# Mutating a minibinder against a Lawsonia intracellularis protein

The target is a *Lawsonia intracellularis* protein listed as NA, and the sequence shown may be just one domain of it.

Target sequence: MDRELIKKVLGLIIKNFREEQGLSRYIVAKESGLDSSWLRRLEDGKSGIRTETLILIARGLKLPAATIITKIEQALENPDAWLANYRTTSDSI

Starting binder, 79 residues: SSEKIKRVLEAFLKAVKELGGILDADEIVKVFEKFMKSADEDDSEDDLVDDLVDEMSKYVGDDEVIMEIYKGMKELLKQ

The site is largely helical and highly charged. The binder's acidic helix 3 faces the target's Lys15, Arg18, Arg25 and Arg40, with the target's acidic Glu19 and Asp44 nearby. Binder helix 4 lies along the target loop from Gly22 to Ser24 and reaches Tyr26, Ile27 and Lys30.

All structures and binding outcomes here are computational estimates, and none has been measured. Each candidate is made from the baseline, the best design up to that point, and compared with it.

## Candidate 1: M67E

Binder Met67, in helix 4, rests against the target's Leu23 and Ile27. If M67E is tested, it is predicted to come out far ahead of the baseline.

Glu67 keeps the Ile27 contact and hydrogen bonds to both the side chain and backbone of target Ser24. The position looks hydrophobic, but a polar tip probably suits it because it can satisfy these groups as methionine cannot. M67E joins the baseline.

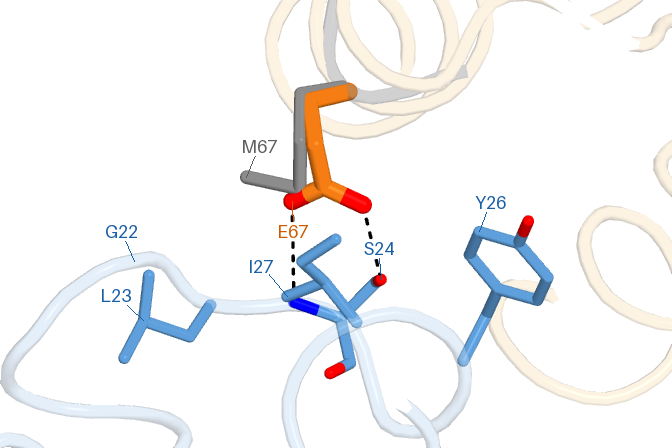
M67E near target Leu23, Ser24 and Ile27, with the old side chain gray, the new one orange and target residues blue. These views use one predicted model apiece and draw its polar contacts as dashes; only those that persist from model to model count as bonds in the text.

## Candidate 2: D51M+V53T

Both positions are in binder helix 3. Asp51 forms salt bridges with target Arg25 and Arg40, while Val53 only grazes Ser24 and Tyr26. The modelled interface after D51M+V53T is plausibly less stable.

Met51 lies against Arg40 without pairing with its charge, and Thr53 remains marginal. Binder Asp47 and Asp50 take up Arg25 as Asp54 releases it. Losing the acid between the arginines is the likelier cause, though the mutations are not separated. Neither is kept.

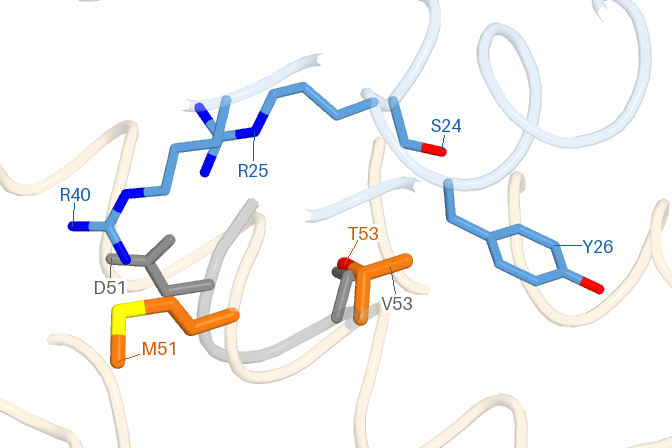
D51M+V53T with target Ser24, Arg25, Tyr26 and Arg40.

## Candidate 3: D54H

Binder Asp54, in helix 3, pairs with target Arg25 and hydrogen bonds to Ser36. D54H is likely a major setback for predicted binding.

His54 finds no lasting partner, and binder Asp47 shifts from the target's Lys15 to Arg25 and Arg40. A bulkier, mostly neutral ring apparently cannot replace a compact carboxylate here. Asp54 stays.

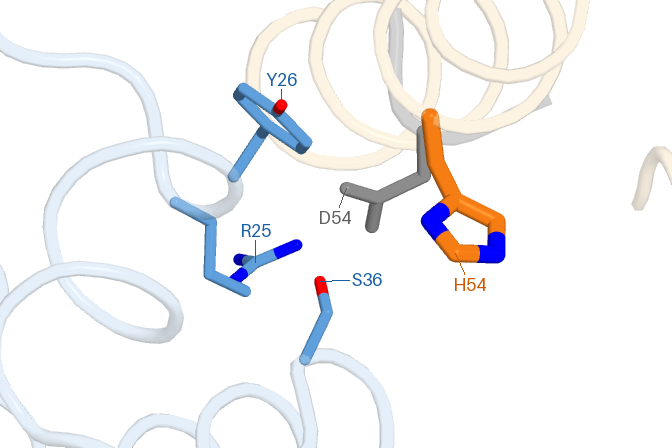
D54H with target Arg25, Tyr26 and Ser36.

## Candidate 4: D47W+K74R

Binder Asp47, in helix 3, pairs with target Lys15 but sits near the like-charged Asp44. Lys74, in helix 4, just brushes target Glu19. With D47W+K74R installed, the design is expected to prove a superior binder.

Trp47 spreads across the target's Lys15, Arg40, Glu43 and Asp44, and binder Asp46 takes over the Lys15 salt bridge. Arg74 hydrogen bonds to the backbone of target Glu19 and also touches Ile93. Broader packing, relief of repulsion and the arginine's reach could all contribute. Both mutations enter the baseline.

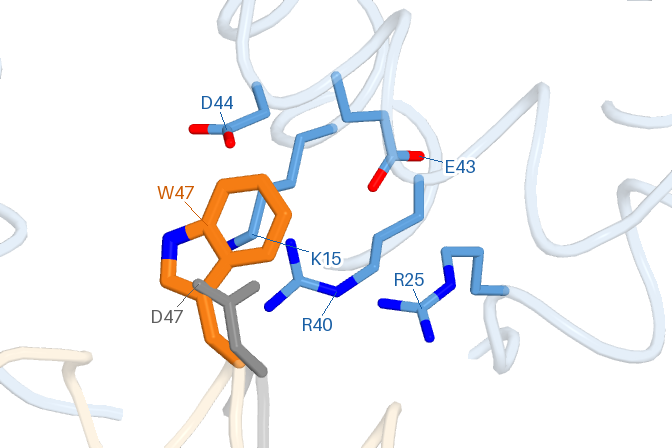
D47W with target Lys15, Arg25, Arg40, Glu43 and Asp44.

## Candidate 5: E10K+W47D

Binder Glu10, in helix 1, has no regular contact with the target, while Trp47 covers target Lys15, Arg40, Glu43 and Asp44. Predicted affinity following E10K+W47D turns out lower.

Lys10 also stays clear of the target. Asp47 reclaims Lys15 from binder Asp46 and again sits near target Asp44. Removing the ring is the more direct explanation, although an effect of the distant charge reversal cannot be excluded. The baseline stands.

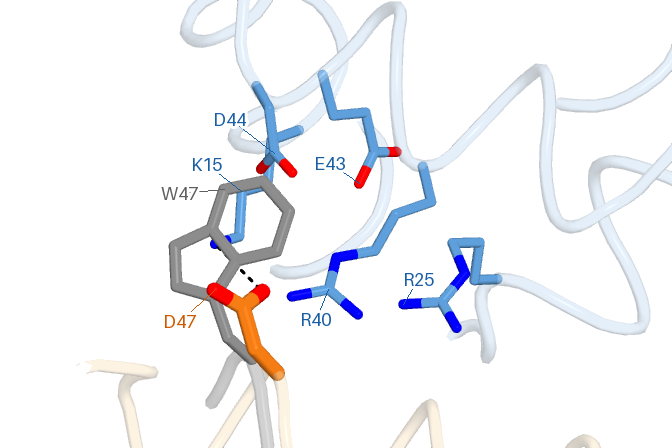
W47D with target Lys15, Arg25, Arg40, Glu43 and Asp44.

## Candidate 6: E45V

Binder Glu45, at the start of helix 3, makes only glancing contact with target Ile93. If E45V is tested, it should, by prediction, come out about level with the baseline.

Val45 makes no persistent contact. The position seems too peripheral for either the charge or a small hydrophobic group to matter much. Glu45 is retained.

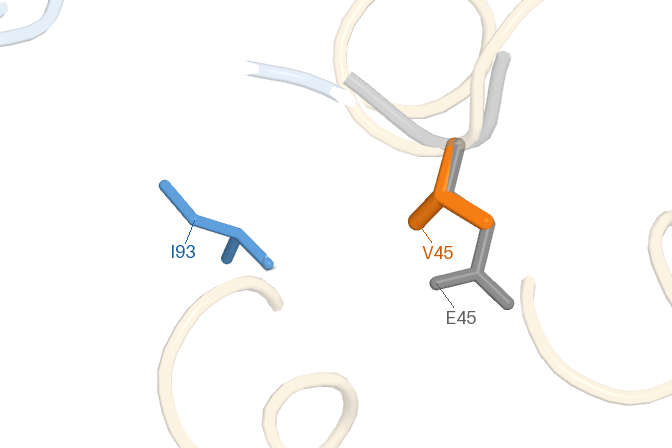
E45V with target Ile93.

## Candidate 7: D54A+Y70L

Binder Asp54 engages target Arg25 and Ser36. Tyr70, in helix 4, lies along the target's Gly22, Leu23 and Ser24 and hydrogen bonds to the Leu23 backbone. The computed interface after D54A+Y70L is plausibly much less stable.

The complex has no reliable predicted arrangement, so new contacts cannot be read. Neither alanine nor leucine has a polar side chain, and the pair may remove anchors from both binding helices at once. Their shares are unknown, and both are dropped.

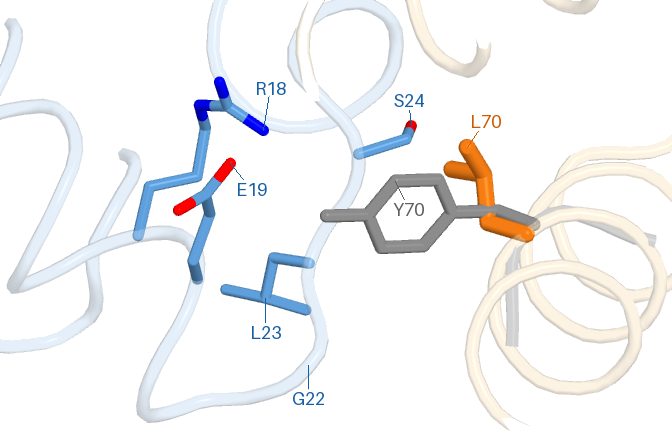
Y70L overlaid on the baseline pose, with target Arg18, Glu19, Gly22, Leu23 and Ser24.

## Candidate 8: E45K+E67Y

Binder Glu45 skims target Ile93, and Glu67 hydrogen bonds to Ser24 while touching Ile27. E45K+E67Y is likely a large setback in predicted binding.

The binder cannot be placed with confidence. Since position 45 tolerates valine, suspicion falls on Tyr67, whose ring may be too large for the space beside target Ser24. A new positive charge facing a basic site could also hurt. Neither mutation is carried forward.

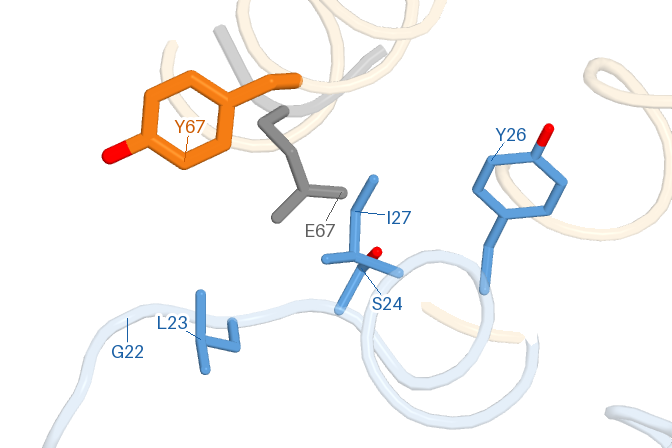
E67Y with target Gly22, Leu23, Ser24, Tyr26 and Ile27.

## Candidate 9: D50A

Binder Asp50, in helix 3, pairs with target Arg18, touches Arg25 and hydrogen bonds to its backbone, but lies near the acidic Glu19. With D50A installed, the design is predicted to be an inferior binder.

Ala50 keeps only the packing on Arg25. Salt bridges from binder Asp43 to target Arg40 and from binder Asp46 to target Lys15 also disappear. The aspartate's polar bonds seem to outweigh any repulsion from Glu19, and it stays.

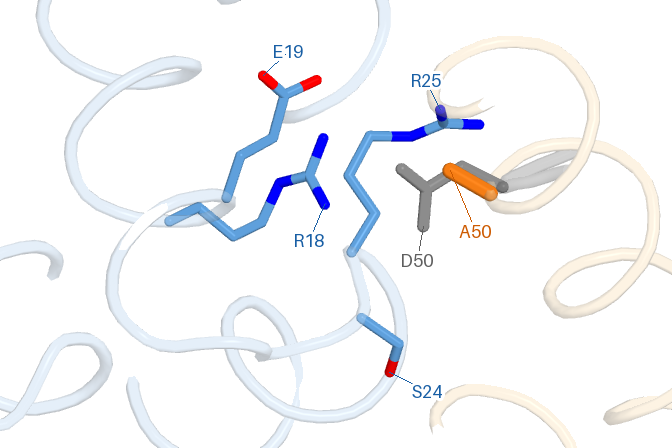
D50A with target Arg18, Glu19, Ser24 and Arg25.

## Candidate 10: S57P

Binder Ser57, late in helix 3, sits against target Tyr26. Computed affinity following S57P turns out higher.

Pro57 touches the same tyrosine. Elsewhere, binder Arg74 exchanges its hydrogen bond to the target Glu19 backbone for a salt bridge, and binder Asp54 loses target Ser36. These contacts do not clearly explain the gain. Proline often disrupts helices, but near a helix end it may be tolerated and offer Tyr26 a rigid, nonpolar surface. S57P joins the baseline.

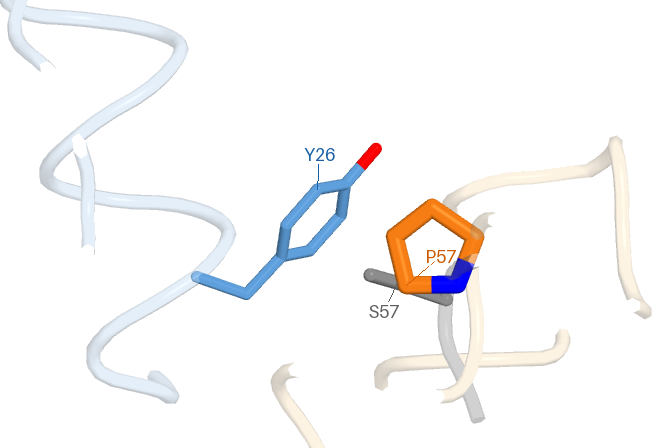
S57P with target Tyr26.

## Candidate 11: S38K+D54E

Binder Ser38, in helix 2, has no consistent target contact, and Asp54 pairs with target Arg25. If S38K+D54E is tested, it is expected to come out behind the baseline.

Lys38 gains no partner, and Glu54 preserves the salt bridge. However, binder Asp50 loses a backbone hydrogen bond to Arg25, and binder Asp51 no longer presses against target Arg40. The longer acid may disturb its neighbours, though Lys38 could share responsibility. Both are set aside.

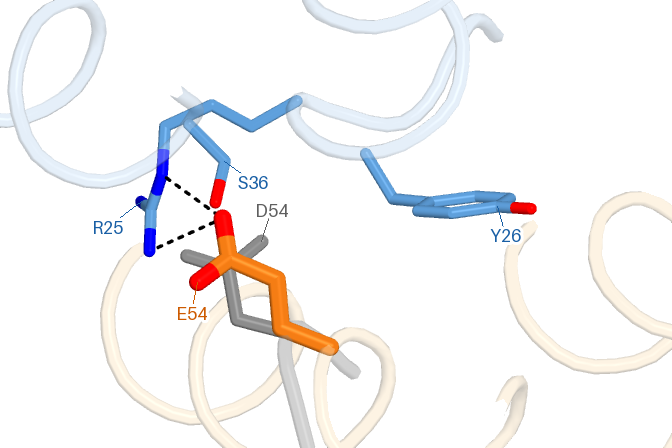
D54E with target Arg25, Tyr26 and Ser36.

## Candidate 12: D46V+D51E

In helix 3, binder Asp46 pairs with target Lys15, touches Ile93 and lies near Glu19. Asp51 bridges target Arg25 and Arg40. The predicted interface after D46V+D51E is plausibly less stable.

Val46 touches Glu19 but gives up Lys15 and Ile93, while Glu51 holds both arginines. The salt bridges from binder Asp43 to target Arg40 and binder Arg74 to target Glu19 are lost. Either the missing polar group at 46 or the extra length at 51 could be responsible. The baseline is unchanged.

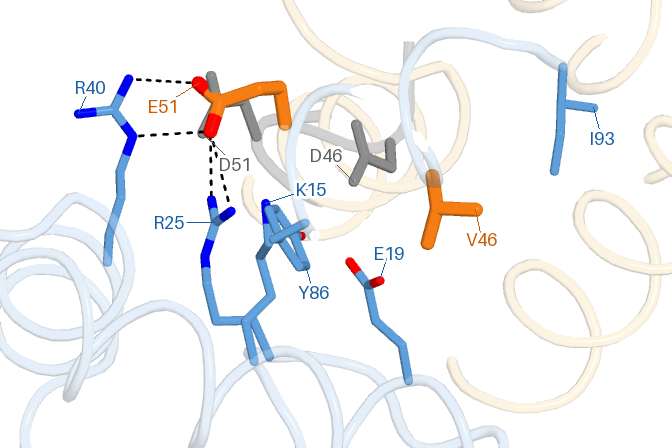
D46V+D51E with target Lys15, Glu19, Arg25, Arg40, Tyr86 and Ile93.

## Candidate 13: P57V+L77Y

Binder Pro57 meets target Tyr26, and Leu77, near the end of helix 4, meets target Ile93. In the prediction, P57V+L77Y is likely a severe setback.

No dependable binding geometry emerges, so contacts offer no explanation. Valine may change the end of helix 3, or tyrosine may crowd a space that fits leucine. Neither is adopted.

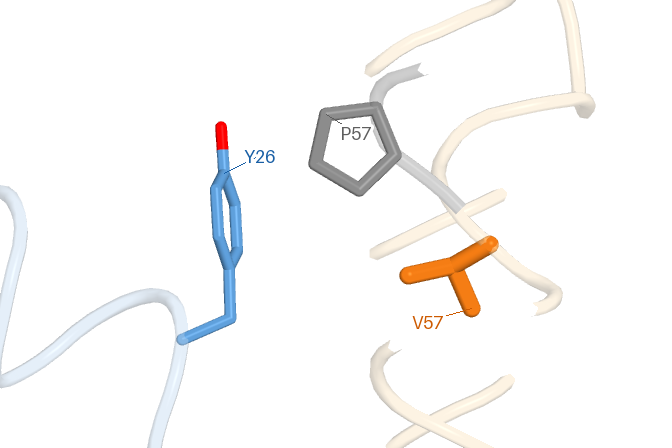
P57V overlaid on the baseline pose, with target Tyr26.

## Candidate 14: D54E

Binder Asp54, paired with target Arg25, is now lengthened with no accompanying mutation. With D54E installed, the design is modelled as an inferior binder.

Glu54 turns to the target's Ser36 and Arg40, leaving Arg25 to binder Asp46 and Asp50. Binder Asp43 loses Arg40, and Trp47 slips off target Lys15 and Glu43. Together with candidate 11, this suggests that the position needs aspartate's short reach as well as its charge. Asp54 remains.

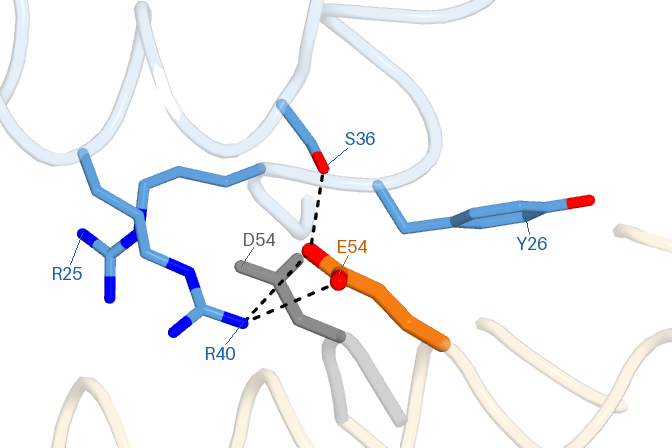
D54E with target Arg25, Tyr26, Ser36 and Arg40.

## Candidate 15: D46S

Binder Asp46 has a salt bridge to target Lys15 and touches Ile93, with the like-charged Glu19 close by. Predicted affinity following D46S turns out higher.

Ser46 holds Lys15 through a hydrogen bond and keeps Ile93, while binder Ser44 gains hydrogen bonds to target Asp91. Serine probably removes the repulsion from Glu19 without abandoning the lysine, which the valine of candidate 12 could not hydrogen bond to. D46S enters the baseline.

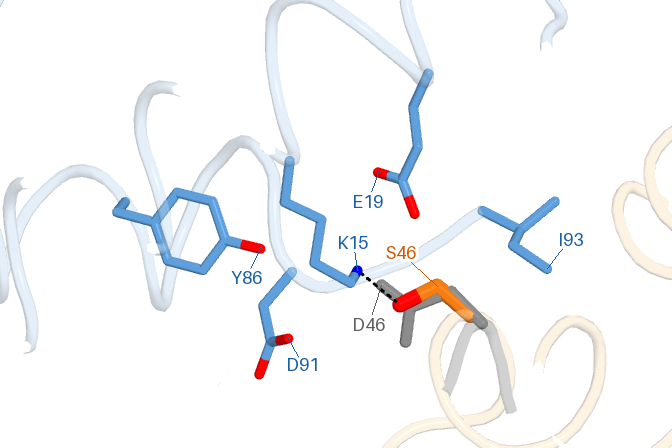
D46S with target Lys15, Glu19, Tyr86, Asp91 and Ile93.

## Candidate 16: W47D

Binder Trp47 lies across the target's Lys15, Arg40, Glu43 and Asp44. If W47D is tested alone, it is predicted to come out behind the baseline.

Asp47 pairs with Lys15 but again approaches target Asp44, and binder Ser44 loses its bonds to target Asp91. This isolates the tryptophan's contribution: on a patch of mixed charge, a broad neutral ring seems to be worth more than a salt bridge accompanied by repulsion. Trp47 is kept.

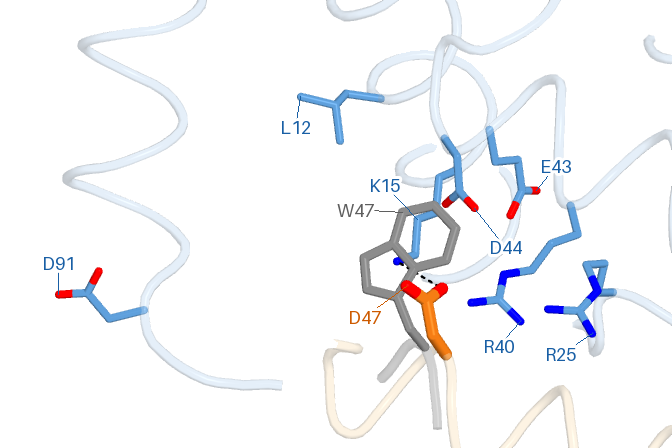
W47D with target Leu12, Lys15, Arg25, Arg40, Glu43, Asp44 and Asp91.

## Candidate 17: K71R

Binder Lys71, in helix 4, hardly reaches target Gly22. The modelled interface after K71R is plausibly about as stable as before.

Arg71 settles against Gly22 and hydrogen bonds to its backbone. At the edge of the site, such a bond may do little more than replace one to water. Lys71 stays.

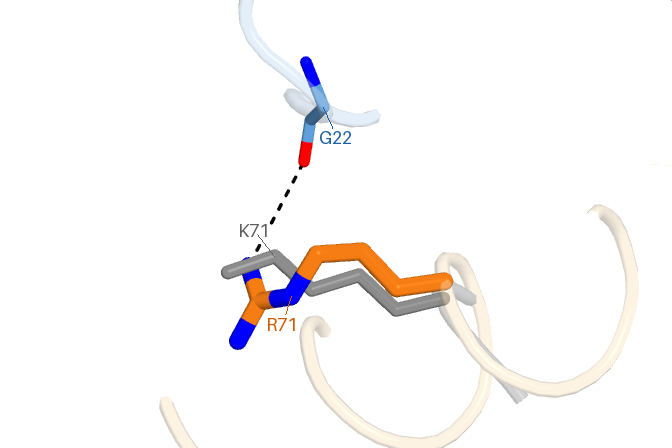
K71R with target Gly22.

## Candidate 18: E67N

Binder Glu67 hydrogen bonds to the side chain and backbone of target Ser24 and touches Ile27. E67N is likely a wash for predicted binding.

Asn67 preserves these contacts and adds a hydrogen bond to the target Gly22 backbone. A neutral amide doing about as well suggests that hydrogen bonding matters more here than negative charge. The baseline keeps Glu67.

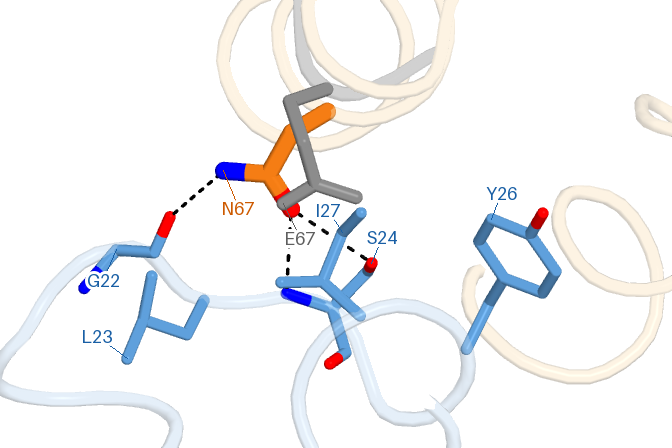
E67N with target Gly22, Leu23, Ser24, Tyr26 and Ile27.

## The final design

The best design overall is candidate 15, which carries D46S+D47W+S57P+M67E+K74R. It is predicted to bind far better than the start, with a confidently modelled interface.

Final sequence: SSEKIKRVLEAFLKAVKELGGILDADEIVKVFEKFMKSADEDDSESWLVDDLVDEMPKYVGDDEVIEEIYKGMRELLKQ

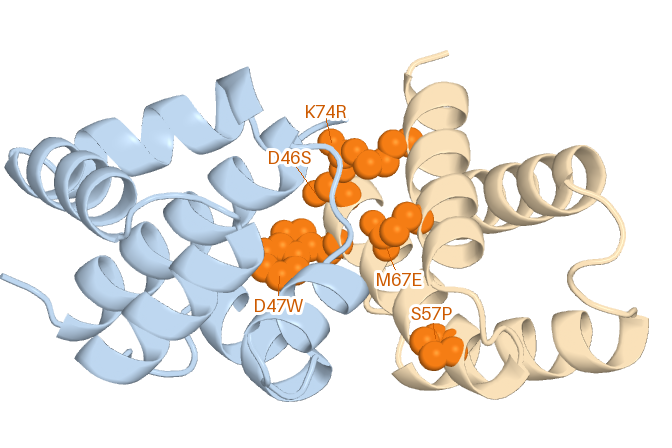
The final complex, with the target pale blue, the binder pale orange and side chains that differ from the start as orange spheres.

## What this target wants from a binder

On binder helix 3, the predictions favor aspartates at 50, 51 and 54, facing the target's Arg18, Arg25 and Arg40. The evidence is firmest at 54, where even glutamate falls short, and at 50; position 51 is only changed alongside other mutations. Where the target mixes acids with bases, neutral residues are favored: tryptophan at 47 across Lys15, Arg40, Glu43 and Asp44, and serine at 46 between Lys15 and Glu19. Proline is preferred to serine at 57, against target Tyr26.

On helix 4, the predictions favor glutamate or asparagine at 67 to hydrogen bond with target Ser24. Binder Tyr70 along the target loop, Arg74 at target Glu19 and Leu77 at target Ile93 are worth keeping, although none is tested alone. The same goes for the unmutated binder Asp43, which pairs with target Arg40, and Asp63 and Ile66, which meet target Tyr26.

The predictions argue against removing or lengthening the central aspartates and against placing acids at 46 or 47. More tentatively, they disfavor tyrosine at 67 or 77. The conservative or peripheral changes K71R and E45V make little predicted difference.